User: The target is a nucleotidyltransferase family protein from a Clostridia bacterium.

Target sequence: MQFSSSDNQKLIDIAQKHGVIKIFLFGSFARGEAHQSSDLDVLVEFETGRSLFDLVRLERQLKEELGLNVDVVTPNSLHPLIRERVMAEKVLVL

Starting nanobody, numbered sequentially like the target: QVQLVESGGGLVQAEGSLRLSCLVSGDTQIVILIGWYRQAPGKQREFVARILYDGTTNYADSVRGRFTISKDNSKKTLYLQMGSLQPEDTAVYYCRLRRLETYWGQGTQVTVSS

In silico complex, binder last:
């Protein structure tokens, strides 16, 4: 399952409304291994002053617009071993 | 090979409290997050609360201030303390753990009567 250019634009547009300044994909979508039931794994960096409430609202809106289960995380929230894997496989979106 | 078993659900009157538990067994190395979701009849499963690796907690707007998520790593148990319960909190509550794959429990029913 591939992420279309339209899907990328939706992701960018929605995330920027929530104060996101960097977006990466990781996990199965970044590795090209995604299936219809795969989670969309999104690593984001927020502008200064944004709260964890923005993260939850962002995640909900992405699920509604993309029709996928979405996990939105930040770099500091990741387990160090997962962080290493994410940094090696991440794909820049924004 | 991770298994999640929820417990603590039941029938409770409005404004009451319940504490849900989720026992985690199996290989729990390299966990990204663990949390709770719920599904009311005829609705899609929705996010309730989660704990990330760094201890950061997130809550859905509908439960913020009323529910508290916590974990006890020594008992491999995730908790959801639910207070000020309302009939709209009626749902099957699911534990979810994310590693490389996503694992779900089978759910525990919470019913809040008016």
């Amino acid at each position: 399952m591939q992420f279309s250019s339209s899907d990328n634009q939706k992701l960018i547009d929605i995330a920027q409304k929530h104060g996101v300044i960097k977006i990466f994909l990781f996990g199965s979508f970044a590795r090209g291994e995604a299936h219809q039931s795969s989670d969309l794994d999104v690593l984001v960096e927020f502008e200064t002053g944004r709260s964890l409430f923005d993260l939850v609202r962002l995640e909900r809106q992405l699920k509604e617009e993309l029709g996928l289960n979405v996990d939105v995380v930040t770099p500091n929230s990741l387990h160090p071993l997962i962080r290493e894997r994410v940094m090696a496989e991440k794909v820049l979106v924004l | 090979q991770v298994q999640l078993v929820e417990s603590g659900g039941g029938l409770v009157q409005a404004e009451g409290s319940l504490r849900l538990s989720c026992l985690v067994s199996g290989d729990t190395q390299i966990v990204i997050l663990i949390g709770w979701y719920r599904q009311a009849p005829g609705k899609q499963r929705e996010f309730v609360a989660r704990i990330l690796y760094d201890g950061t907690t997130n809550y859905a707007d509908s439960v913020r201030g009323r529910f508290t998520i916590s974990k006890d790593n020594s008992k491999k148990t995730l908790y959801l303390q639910m207070g000020s319960l309302q009939p709209e909190d009626t749902a099957v509550y699911y534990c979810r753990l994310r590693r490389l794959e996503t694992y779900w429990g089978q759910g525990t029913q919470v019913t809040v009567s008016s």

Advisor: All structures and outcomes here are unverified predictions from a model, not measurements.

User: The first variant makes Arg50Tyr and Thr102Tyr in the binder. Arg50, in CDR2, forms a salt bridge with target Glu59 and hydrogen-bonds to the backbone of target Val72. Thr102, in CDR3, hydrogen-bonds to target Asp39. What happens?

Advisor: Predicted binding is reduced, and the model finds no reliable placement for the binder. Tyrosine lacks arginine's positive charge, a plausible cause, though either substitution could contribute.

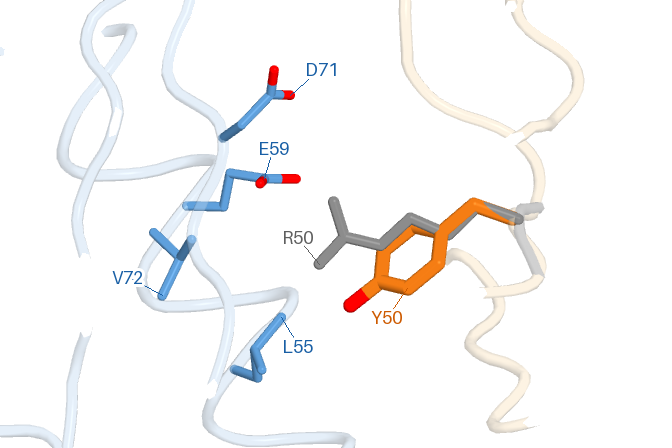
Arg50Tyr laid onto the starting pose near target Glu59 and Val72, with the old side chain gray, the new one orange and target residues blue. In every panel, a dashed line is a polar contact in that particular model; the description keeps to bonds found in a majority of the models.

User: What about Leu52Phe, Tyr53Gln, Arg98Phe and Leu100Ser? In CDR2, Leu52 grazes target Ser77, and Tyr53 rests on target Leu78, His79 and Pro80. In CDR3, Arg98 pairs with target Asp41 and Asp71, and Leu100 lies against target Arg85.

Advisor: This ranks lower than the start, with no dependable pose. Ring packing and charge pairing are at stake together, so no single substitution can be blamed.

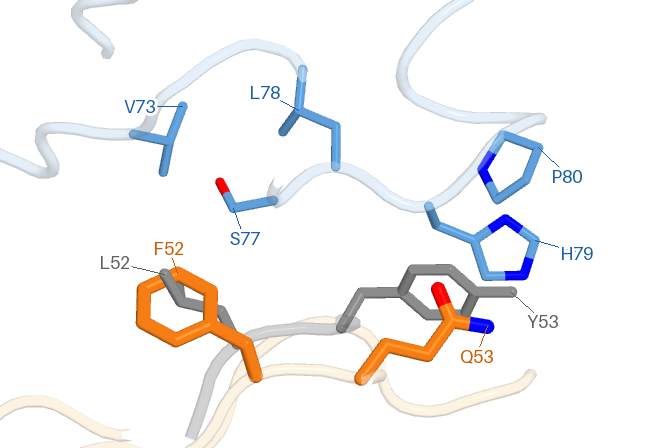
Tyr53Gln and Leu52Phe laid onto the starting pose beside target Ser77 to Pro80.

User: And Ile32Thr with Asp54Val? Ile32, in CDR1, packs against target Leu78 and Ile82, while Asp54, in CDR2, only brushes target Asn76 and Ser77.

Advisor: Computed binding goes down, and the docking is uncertain. Smaller, more polar threonine may suit that hydrophobic patch poorly, but its effect cannot be separated from the valine's.

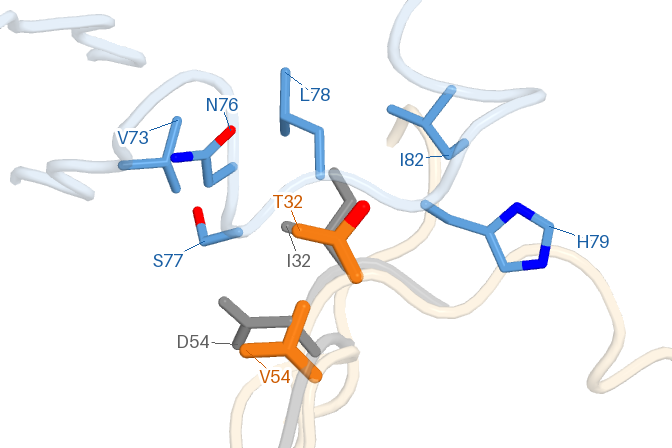
Ile32Thr and Asp54Val near target Asn76, Ser77, Leu78 and Ile82.

User: How do Arg96His and Arg98Lys fare in CDR3? Arg96 forms salt bridges with target Asp39 and Asp71, and Arg98 with target Asp41 and Asp71.

Advisor: The modelled interface deteriorates, leaving no trustworthy pose. Lysine keeps the charge but lacks arginine's broad hydrogen-bonding tip, and histidine is shorter and mostly neutral. Either could matter at this acidic cluster.

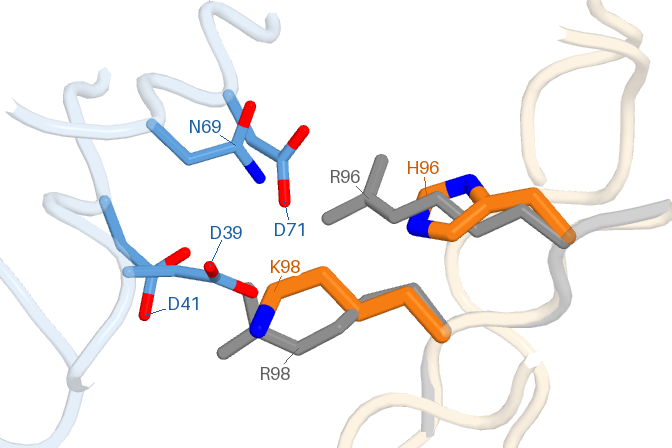
Arg96His and Arg98Lys laid onto the starting pose by target Asp39, Asp41 and Asp71.

User: What does Arg96His do alone, at the position facing target Asp39 and Asp71?

Advisor: It is predicted to bind more weakly than the start, without a settled pose. This substitution suffices to do harm, probably because the aspartates call for arginine's reach and charge.

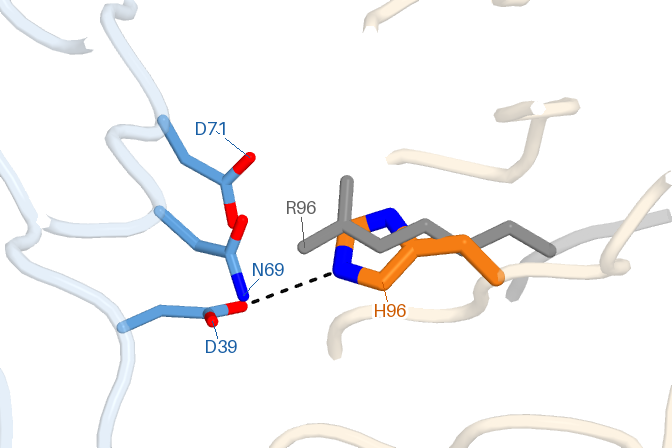
Arg96His beside target Asp39, Asn69 and Asp71.

User: And Arg98Pro alone, replacing the partner of target Asp41 and Asp71?

Advisor: Predicted binding is reduced, and the binder's position is unclear. Proline removes the charge and also constrains the backbone, so lost salt bridges, a distorted CDR3 or both may be responsible.

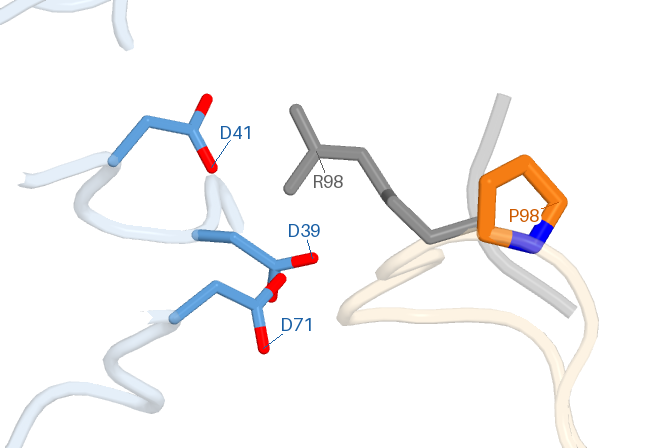
Arg98Pro laid onto the starting pose near target Asp39, Asp41 and Asp71.

User: Next come Tyr53Asp and Tyr59Val in CDR2. Tyr53 covers target Leu78, His79 and Pro80, whereas Tyr59 hardly reaches target Val56.

Advisor: The variant ranks lower and has no convincing pose. A short, charged aspartate probably cannot cover that loop as a ring does, although Tyr59Val may share the blame.

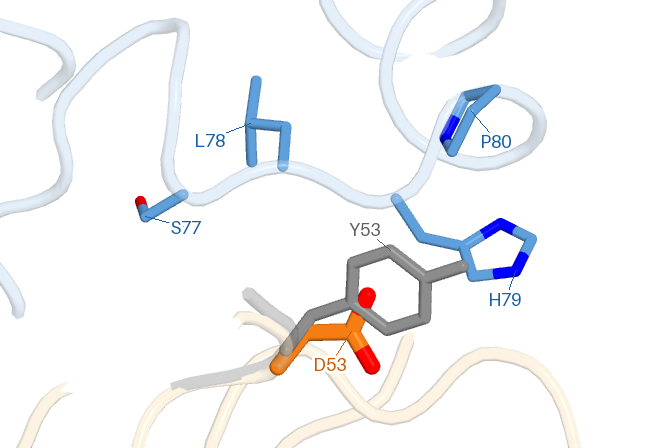
Tyr53Asp next to target Ser77, Leu78, His79 and Pro80.

User: What about Ile30Leu with Leu52Ala? Ile30, in CDR1, sits against target Leu81 and Ile82, and the binder's Leu52 skims target Ser77.

Advisor: Predicted binding is improved, making this the running best. Leu30 keeps those partners and adds target His79, while Ala52 still only skims Ser77. The binder's Leu33 also comes to rest on target Asp71. Leucine's different branching may fit better, but neither substitution is tested alone.

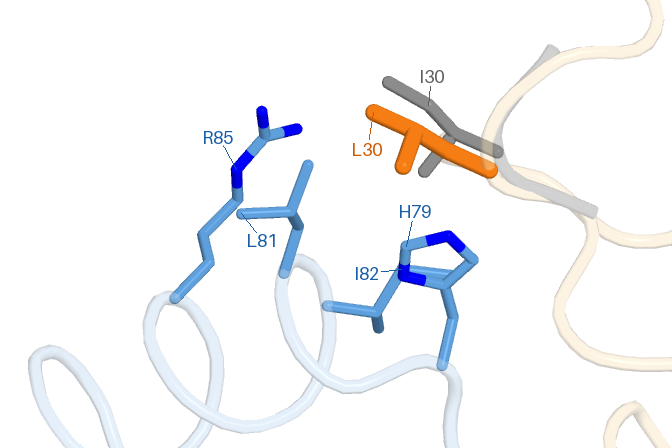
Ile30Leu among target His79, Leu81, Ile82 and Arg85.

User: On that design, what do Tyr53Thr and Asp54Ser do? Tyr53 lies over target Leu78, His79 and Pro80 and now has a backbone-to-backbone hydrogen bond with target Ser77. Asp54 packs against Ser77 too.

Advisor: Computed binding goes down sharply, with no credible pose. Glutamine, aspartate and threonine at binder position 53 all appear in lower-ranking variants, suggesting that the large ring matters, though each comes with other substitutions.

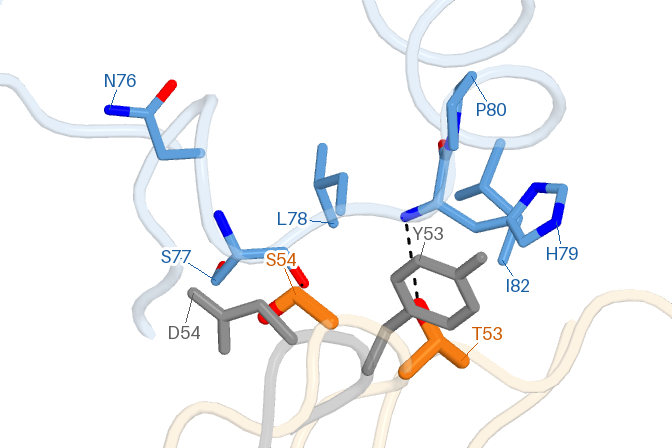
Tyr53Thr and Asp54Ser along target Asn76 to Pro80.

User: And Leu30Phe with Thr57Lys? Leu30 contacts target His79, Leu81 and Ile82, while Thr57, in CDR2, is at the edge of target Leu52.

Advisor: Predicted binding is essentially unchanged, so the running best stays. Phe30 keeps Leu81 and Ile82 but loses His79, and Lys57 remains peripheral. The patch seems to accept a larger hydrophobic group without rewarding it.

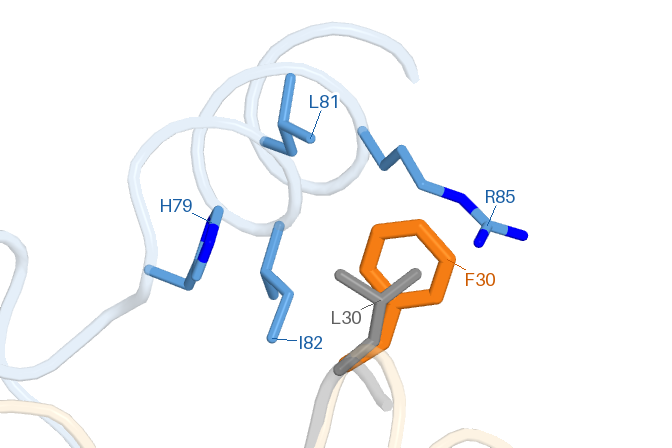
Leu30Phe near target His79, Leu81 and Ile82.

User: What of Leu33Phe alone? This CDR1 leucine leans on target Asp71.

Advisor: The modelled interface improves, and the substitution is carried forward. Phe33 still leans on Asp71, while the binder's Tyr53 loses its backbone hydrogen bond to target Ser77. The ring may fill the space better, but the contacts alone do not explain the gain.

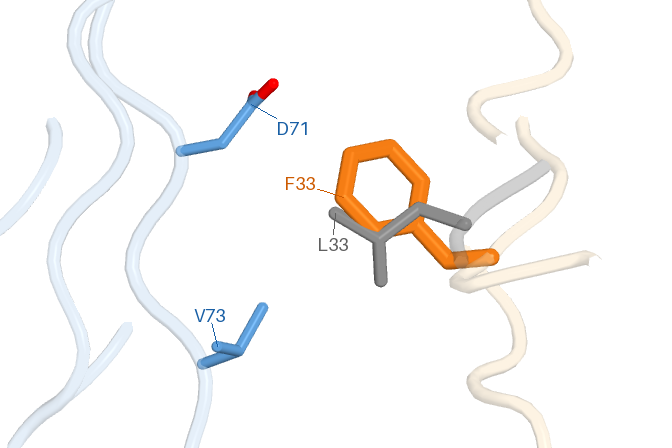
Leu33Phe beside target Asp71 and Val73.

User: How about Thr57Leu and Asn58Leu in CDR2? Thr57 just grazes target Leu52, and Asn58 rests on target Val56.

Advisor: This is predicted to bind more tightly and becomes the running best. Leu57 stays marginal, while Leu58 touches target Leu55 as well as Val56. Replacing a polar amide with leucine plausibly suits this hydrophobic helix face, though the credit belongs to the pair.

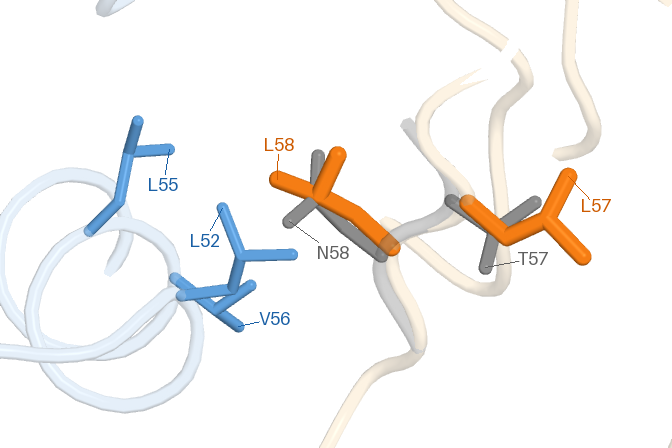
Asn58Leu and Thr57Leu by target Leu52, Leu55 and Val56.

User: Now consider Asp54Pro, Arg99Thr, Leu100Phe and Thr102Ser. Asp54 packs against target Ser77, and Arg99, in CDR3, has no stable target partner. Leu100 lies on target Ile82 and Arg85, and Thr102 hydrogen-bonds to target Asp39.

Advisor: Computed binding goes up, and all four join the running best. Phe100 keeps the same partners and Thr99 still has none. Pro54 only brushes target Asn76, and Ser102 only brushes Asp39. The binder's Tyr53 now packs against target Ser77, while its Leu30 leaves target His79. A broader ring at 100 or a stiffer CDR2 might help, but no effect is isolated.

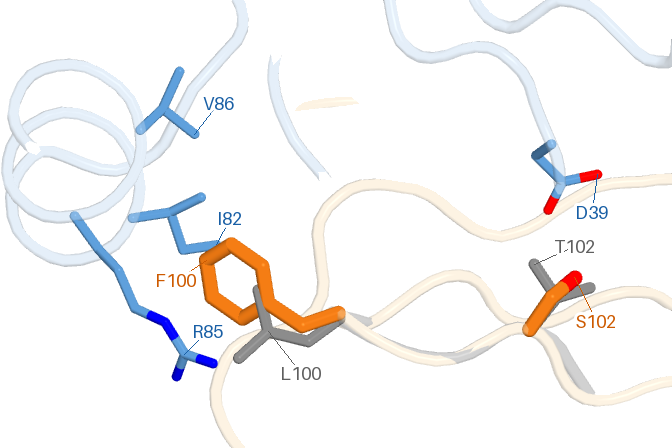
Leu100Phe and Thr102Ser near target Asp39, Ile82 and Arg85.

User: What happens with Phe33Asp and Arg98Ser? Phe33 rests on target Asp71, and Arg98 now pairs with target Asp39, Asp41 and Asp71.

Advisor: Predicted binding is greatly reduced. Neither new residue holds a lasting target contact. The binder's Leu30 loses target Ile82, and its Arg50 loses the hydrogen bond to target Val72. In return, Leu58 reaches target Leu52 and Ser102 hydrogen-bonds to target Asp39. Removing a positive charge and adding a negative one beside the aspartates is the likely problem.

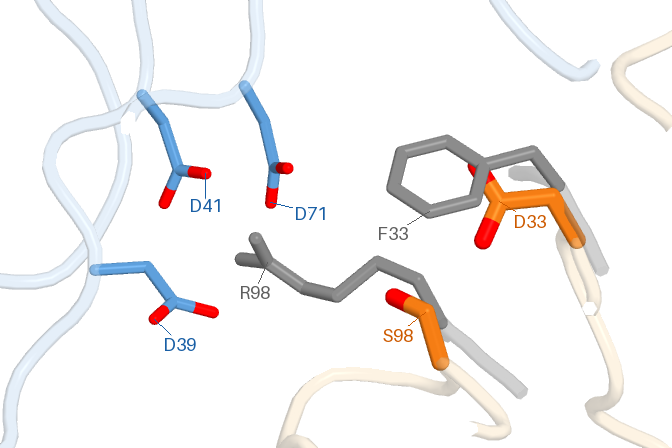
Arg98Ser and Phe33Asp near target Asp39, Asp41 and Asp71.

User: And Arg50Phe with Phe100Ile? Arg50 engages target Glu59 and the Val72 backbone, while Phe100 lies against target Ile82 and Arg85.

Advisor: The variant ranks far lower, and no reliable pose emerges. Phenylalanine can make neither of Arg50's polar contacts, and isoleucine offers less surface at 100. Both could contribute.

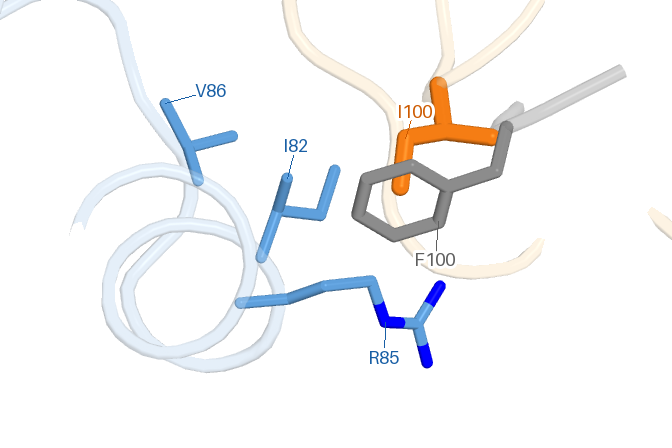
Phe100Ile beside target Ile82, Arg85 and Val86.

User: What does Arg50Tyr do alone, replacing the partner of target Glu59 and Val72?

Advisor: The modelled interface deteriorates badly, with the binder's placement unresolved. Here the loss traces to position 50 itself. Every variant with an aromatic ring there ranks lower, consistent with a need for a long, positive hydrogen-bond donor.

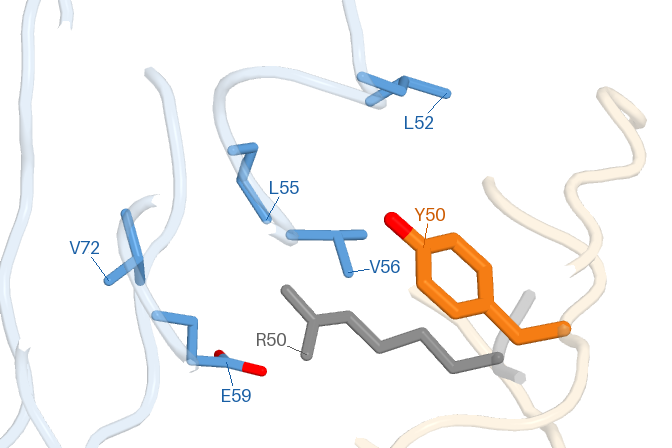
Arg50Tyr near target Leu55, Glu59 and Val72.

User: Which design is best overall?

Advisor: The one carrying Ile30Leu, Leu33Phe, Leu52Ala, Asp54Pro, Thr57Leu, Asn58Leu, Arg99Thr, Leu100Phe and Thr102Ser. It ranks far higher than the start, and its interface is modelled with confidence.

Its sequence: QVQLVESGGGLVQAEGSLRLSCLVSGDTQLVIFIGWYRQAPGKQREFVARIAYPGTLLYADSVRGRFTISKDNSKKTLYLQMGSLQPEDTAVYYCRLRTFESYWGQGTQVTVSS

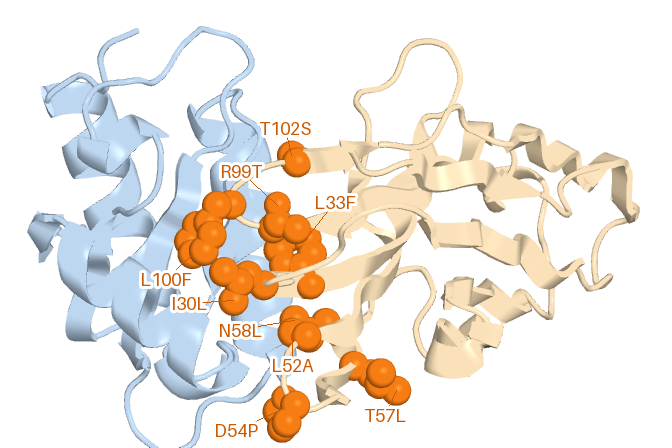
The final complex, with the target pale blue, the binder pale orange and side chains that differ from the start as orange spheres.

User: So what does this target want from a binder?

Advisor: The predictions favor arginines at its acidic sites: binder Arg50 for target Glu59 and the Val72 backbone, and binder Arg96 and Arg98 for the cluster of target Asp39, Asp41 and Asp71. Each has a single substitution that lowers predicted binding.

Around these, they favor hydrophobic and aromatic packing. Binder Phe33 against target Asp71 is the one gain traced to a single substitution. With less certainty about each contribution, they support binder Leu30 and Ile32 on the target's Leu81 and Ile82 patch, Tyr53 over target Ser77 to Pro80, Leu58 on target Val56, and Phe100 on target Ile82 and Arg85. Framework contacts, including binder Phe47 on target Val56 and binder Asp61 with target Arg57, persist but are untested.

The predictions argue against removing those arginines, putting negative charge beside the target's aspartates, or trading binder Ile32 or Tyr53 for smaller polar residues. Binder positions 52, 54, 57, 99 and 102 appear to leave more room for change.